# Editing a helical minibinder against a Bacillota GTP-binding protein

The surface this binder covers, on a GTP-binding protein from Bacillota, is a stretch of strands with a loop alongside. It combines exposed hydrophobic side chains with several charged ones. The binder is a helical protein of 66 residues.

Target sequence: RHHHHDHGEDCTCGCHDHEHHHHHHADEVFTSWGMETIVPVTRDQLEDILKRLADTKEFGDVLRAKGMLPTENPGEWLYFDLVPQQYEIRQGRPDYTGKVCVIGASLKEEELNSLFGRG

Starting binder: SKEELYRKIEEEAEKIAPFFDNPEAKKLLKKSVEIIRKNFPGLSEEELIEQFIIYIKLIFDMDKKR

In silico complex, binder last:
């Protein structure tokens, strides 16, 4: 029944892992953080968020981030892609909810929560 | 050698994400490797490859969830 962690891995259903070694891998350097939201963002707010993610270590060692977020305009969403020291924002189609995922090392979850407006 | 390390990481990435043959993705990978080497200087070449296999899997999972 191993493919019940689903295919491809992840988990079918989600990003919940399946154990492949031990509990609590102390040797895992890279992890991810993610969220869903319906709270709109302006382009200026997103620029500021991405600048902080790309240029500082406030949130850990961020290696990739990607997402799409609603704006005050219902037909206009902002999509972004970020790598170290660089990011790109473009307009795109609406979706059901905004989604953000960050991959990196030593990620600071509470700071990321605050950055993307959970607080 | 740096070039050989990058080639090995790219080879492993291809096994995990078969469409990871994008020049921009390779450039980002190299940049990410340099950042991690700088921040975790104690990693051996083999440890670095293992960690970047994990990273590639995370990226692949991220792209699948769009």
């Amino acid at each position: 029944r191993h493919h019940h962690h689903d295919h491809g891995e992840d988990c079918t259903c989600g990003c919940h892992d399946h154990e492949h070694h031990h509990h609590h891998h102390a040797d895992e350097v890279f992890t991810s953080w993610g969220m869903e939201t319906i709270v709109p963002v302006t382009r200026d707010q997103l620029e500021d968020i991405l600048k902080r993610l790309a240029d500082t270590k406030e949130f850990g060692d961020v290696l990739r981030a990607k997402g799409m977020l609603p704006t005050e305009n219902p037909g206009e969403w902002l999509y972004f892609d970020l790598v170290p020291q660089q990011y790109e924002i473009r307009q795109g189609r609406p979706d059901y909810t905004g989604k953000v995922c960050v991959i990196g090392a030593s990620l600071k979850e509470e700071e990321l929560n605050s950055l993307f407006g959970r607080g | 050698s740096k070039e050989e390390l990058y080639r090995k990481i790219e080879e492993e990435a291809e096994k995990i994400a078969p469409f990871f043959d994008n020049p921009e993705a390779k450039k980002l990978l190299k940049k990410s490797v340099e950042i991690i080497r700088k921040n975790f200087p104690g990693l051996s070449e083999e440890e670095l490859i293992e960690q970047f296999i994990i990273y590639i899997k995370l990226i692949f999972d991220m792209d699948k969830k769009r």

All structures and outcomes here are in silico predictions from a model, not measurements.

At the start, the binder's second and third helices cover target F30, L63 and I103, while binder D63 forms salt bridges with target R64 and K66. Each step edits the working design, the best so far, and is compared with it.

## The hydrophobic patch and its rim

Step 1 makes I36S, F40I and I59Q, and predicted binding is reduced. Binder I36 had rested on target F30 and L63, F40 on target V29 and A105, and I59 on target R64 and I103. The model cannot place the variant reliably. Making two of these positions polar plausibly weakens the patch, though no single edit can be blamed. All three are dropped.

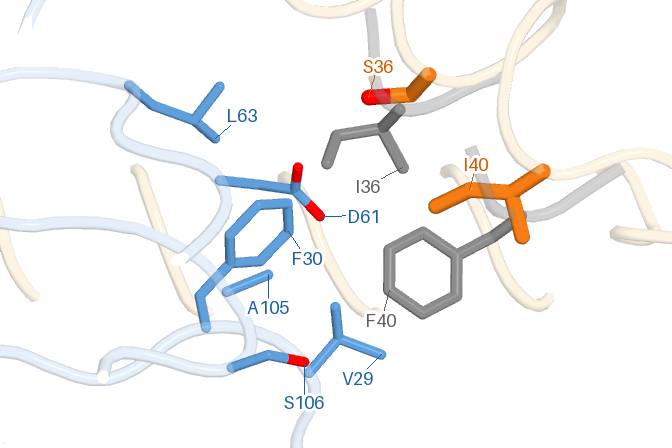
F40I and I36S, laid onto the earlier pose near target V29, F30 and L63, with old side chains gray, new ones orange and target residues blue. Only one of the repeated predictions is pictured each time, with dashes for its possible hydrogen bonds; the discussion ignores those that don't recur across predictions.

Step 2, E50K with D61K, underperforms in silico and is discarded. Neither third-helix residue had a lasting contact with the target, yet the binder's placement becomes uncertain. The double charge reversal may matter, but the contacts offer no explanation.

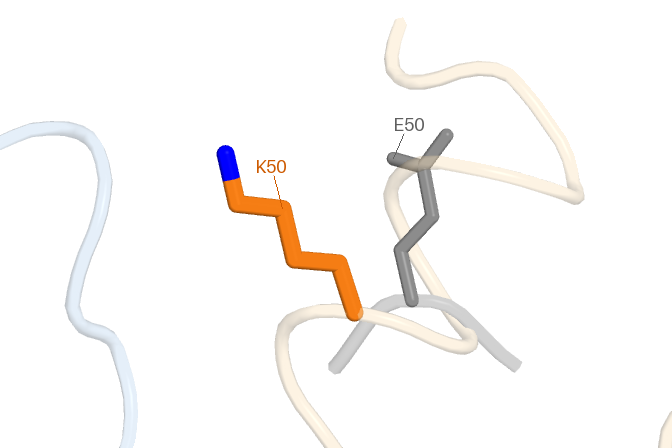
E50K, with no target residue near enough to draw.

In step 3, the combination of S32A, Y55L and K65S is predicted to be helpful and becomes the working design. Binder L55 keeps the tyrosine's contacts with target F30 and L63 but loses I103. Binder A32 only grazes the patch, and position 65 stays clear. Binder M62 also gains target V102, so a smaller hydrophobic residue at 55 may let the helix settle better.

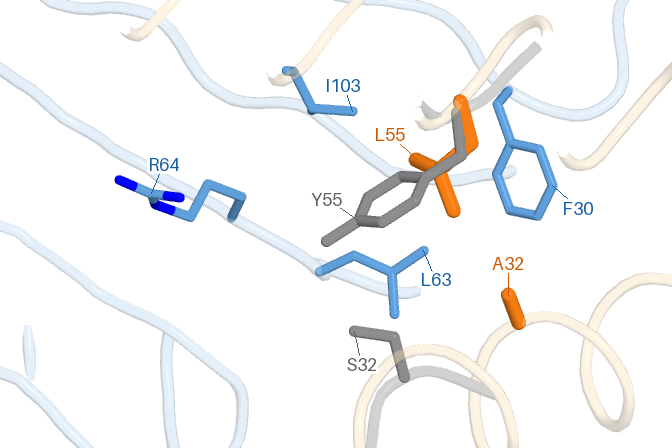
Y55L and S32A beside target F30, L63, R64 and I103.

Step 4 tries L28A, I35T and R66Q, and the variant underperforms in silico. Binder L28 and I35 had both leaned on target L63, and binder R66 on target K66 and M68. No dependable pose remains, perhaps because several contacts are trimmed at once. The edits are set aside.

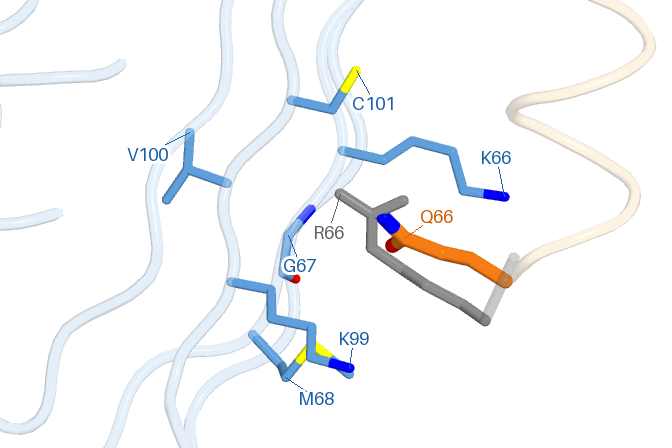
R66Q near target K66, M68 and C101.

With K31R and E47I in step 5, predicted binding is essentially unchanged, so neither is kept. Binder position 31 brushes target P84 as either lysine or arginine, and position 47 loses a faint contact with target H24. Both appear peripheral.

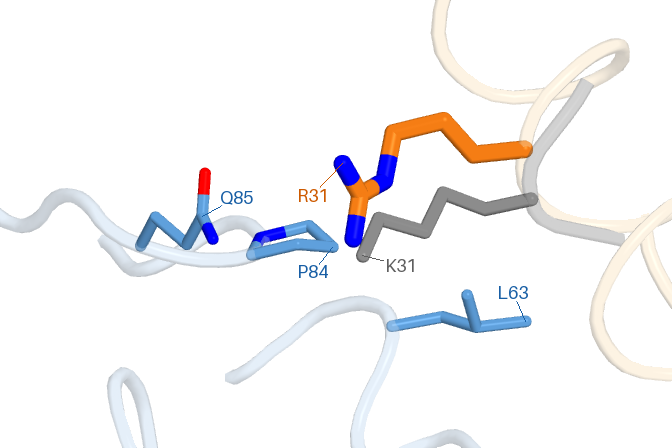
K31R near target L63, P84 and Q85.

## Around target R64 and K66

Step 6 combines E24M, N39D and D63L, a set predicted to be harmful and not retained. Binder E24 and N39 had only skimmed the target, whereas binder D63 paired with target R64 and K66. Leucine cannot form those salt bridges, a likely reason that the model finds no convincing pose.

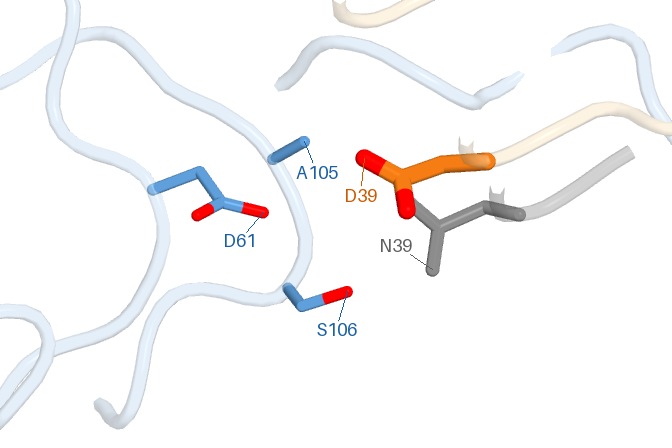
N39D, laid onto the earlier pose near target D61, A105 and S106.

Predicted binding is sharply reduced in step 7, which makes L55S and D63N. Serine removes the hydrophobic bulk that covered target F30 and L63, and asparagine removes the charge facing target R64 and K66. Either loss could account for the uncertain placement, and both edits are rejected.

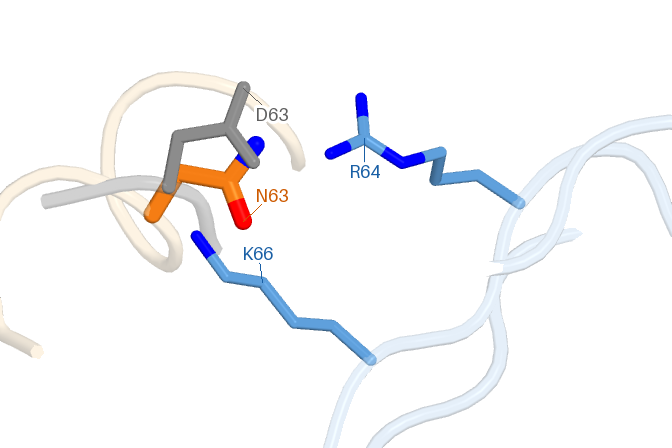
D63N, laid onto the earlier pose beside target R64 and K66.

Step 8, with Q51H, L55Q and M62F, underperforms by a wide margin in silico. Binder Q51 had hydrogen-bonded to the backbone of target A26, D27 and V29. Binder M62 had nestled among target R64 to K66 and C101 to I103, where a rigid ring may fit less well than flexible methionine. Position 55 also turns polar again. The pose is unresolved, and the working design stands.

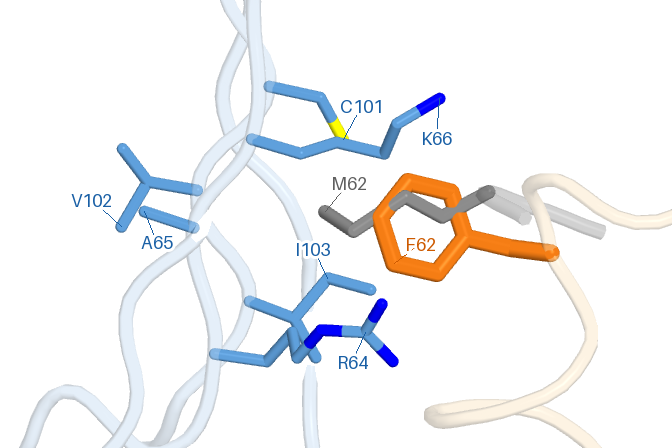
M62F among target R64, A65, K66, C101, V102 and I103.

## Along the binder's second helix

Step 9 pairs L28F with N39D and is predicted to be harmless, without a gain. Binder F28 reaches beyond target L63 to V83 and P84. Binder D39 forms a salt bridge with target K57 but sits near the like-charged target D61, and binder I35 loses target L63. These changes may offset one another, and neither edit is adopted. N39D is tolerated here, which suggests it was not the main problem in step 6.

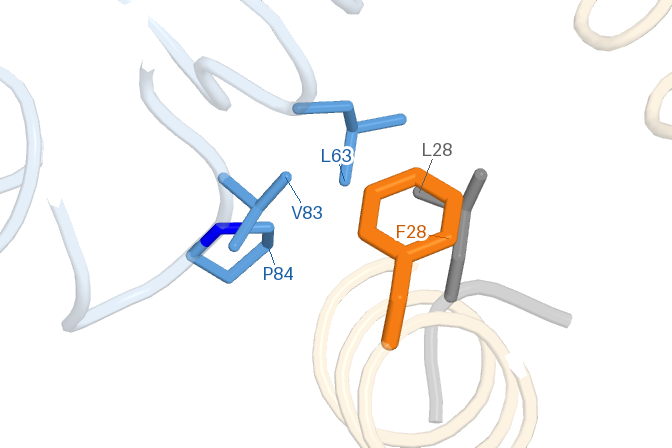
L28F beside target L63, V83 and P84.

Step 10 brings E24F, F40L and D61K, and predicted binding is improved. Where glutamate had merely grazed target V83 and Q86, binder F24 lies against them, plausibly burying more surface. Binder L40 holds target V29 but lets go of A26. Binder K61 stays off the target, and its presence in this variant suggests that D61K alone does not explain step 2. All three edits carry forward.

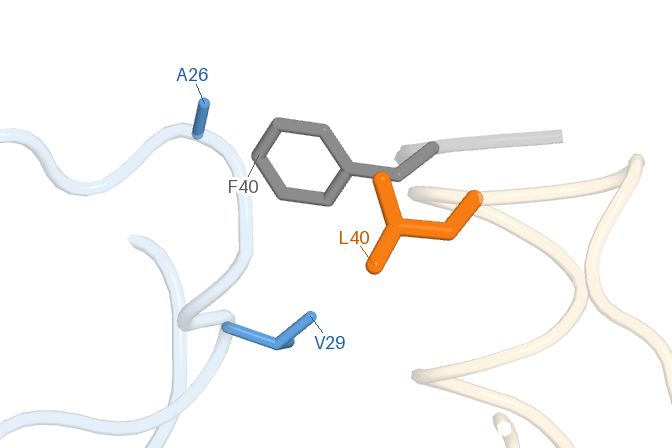
F40L near target A26 and V29.

The variant of step 11, L28A, N39L and I54R, outperforms the working design in silico and replaces it. The pose shifts. Binder A28 meets target R64 instead of L63, and L39 settles against target D61. Binder R54 hydrogen-bonds to the backbone of target F30, which isoleucine's side chain could not do. Binder F24 spreads onto target D81, L82 and Y87. Since L28A also appeared in step 4, its value may depend on the surrounding residues.

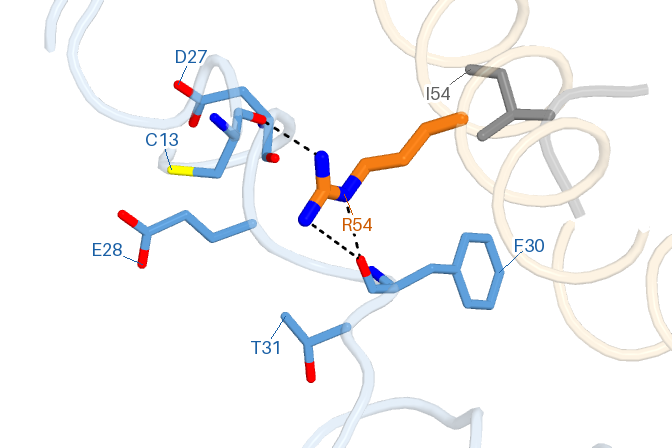
I54R near target D27, E28, F30 and T31.

Step 12 introduces P18E and I35A, which together are predicted to be helpful and are kept. Position 18, in the first helix, has no persistent target contact. Binder A35 retains target L63 but releases F30, which binder L39 now reaches, and binder D63 regains a salt bridge with target R64. The smaller side chain may make room for its neighbors, although replacing proline could also affect the fold.

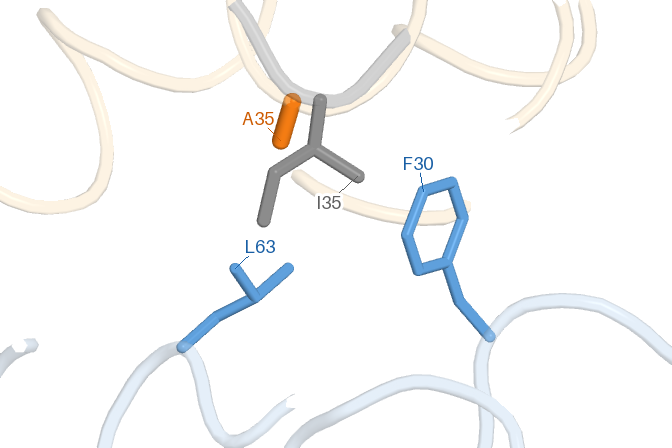
I35A beside target F30 and L63.

## The target loop and the binder's outer positions

After F19G, L43Y and Q51N in step 13, predicted binding is improved, and the edits join the working design. Binder Y43 reaches target V29, where leucine had no stable contact. The shorter N51 gives up a backbone hydrogen bond to target A26 and sits against V29 and F30. Binder R54 moves from target D27 to E28, while position 19 remains away from the target. Fuller coverage of V29 is one possible explanation.

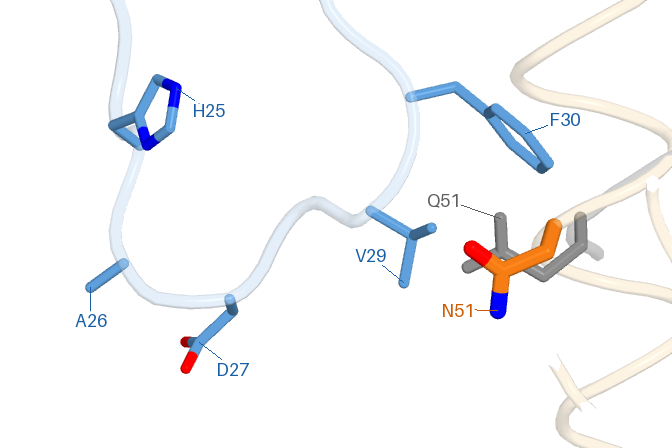
Q51N beside target A26, D27, V29 and F30.

Step 14, I9M with K38R, outperforms in silico, and both edits are retained. Binder position 9 makes no regular contact. Like the lysine before it, binder R38 lies near the positive target K57, but it adds a salt bridge with target D61, perhaps through arginine's broader charged group. Binder L40 also gains target F30.

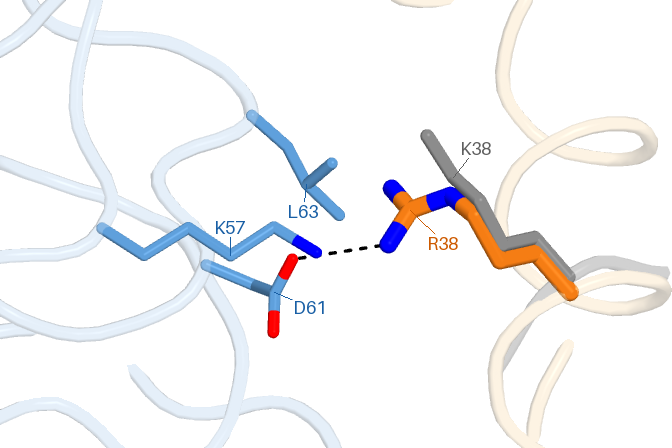
K38R near target K57, D61 and L63.

Step 15 makes A35H, L40S and N51G, and predicted binding is reduced. Binder H35 adds target F30 to its contact with L63, and binder Y43 gains contacts farther along the loop. However, S40 loses target V29 and F30, and G51 only skims the loop. Uncovering that hydrophobic pair probably outweighs the gains. The edits are dropped.

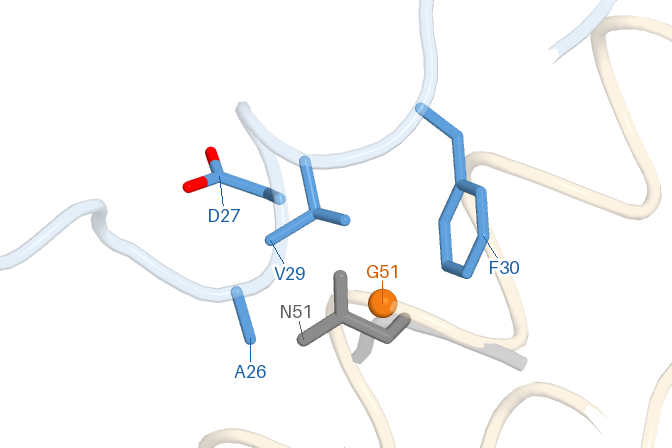
N51G near target A26, D27, V29 and F30.

For E11K, K15R and I49M in step 16, predicted binding is about the same. None of these binder positions engages the target before or after, although binder L40 loses target F30. The working design stays as it is.

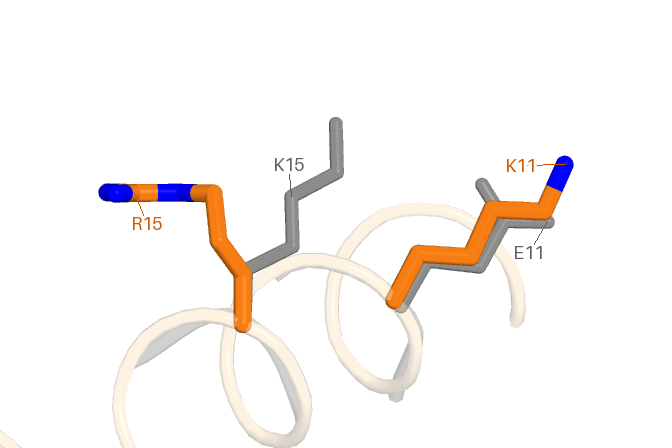
E11K and K15R, with no target residue near enough to draw.

## What this surface asks of a binder

The best design is the one from step 14. It has a confidently modelled interface and far outperforms the starting binder in silico.

Final binder: SKEELYRKMEEEAEKIAEGFDNPFAKKALKKAVEAIRRLLPGYSEEELIENFIRLIKLIFKMDKSR

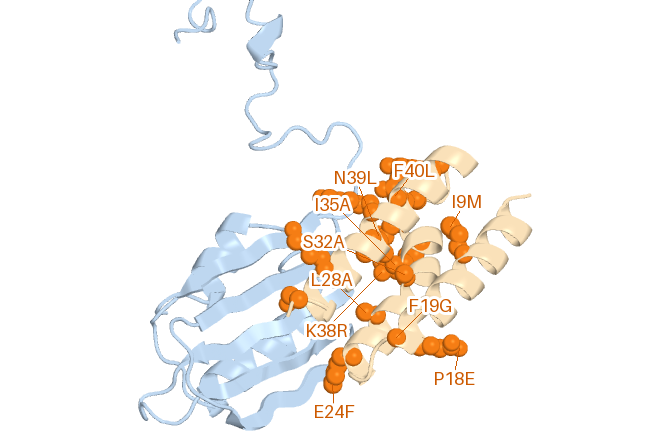
The final complex, with the target pale blue, the binder pale orange and side chains that differ from the start as orange spheres.

Because the edits came in groups, the role of each position is an inference. The predictions favor hydrophobic cover over target V29, F30 and L63, supplied by binder I36, L39, L40, Y43 and L55, with binder L58 and M62 extending it toward target I103. An aromatic residue at binder 24 suits the target's D81 to E88 stretch, and alanine suffices at binder 28 and 35 in the final pose.

Around that patch, the predictions favor matched polar partners: binder R38 with target D61, binder R54 with target E28 and the F30 backbone, and binder D63 with target R64. Binder N51 fits against the target loop.

They disfavor variants that put polar residues at binder 36, 40 or 55, remove the negative charge at 63, shrink 51 to glycine or replace M62 with a rigid ring.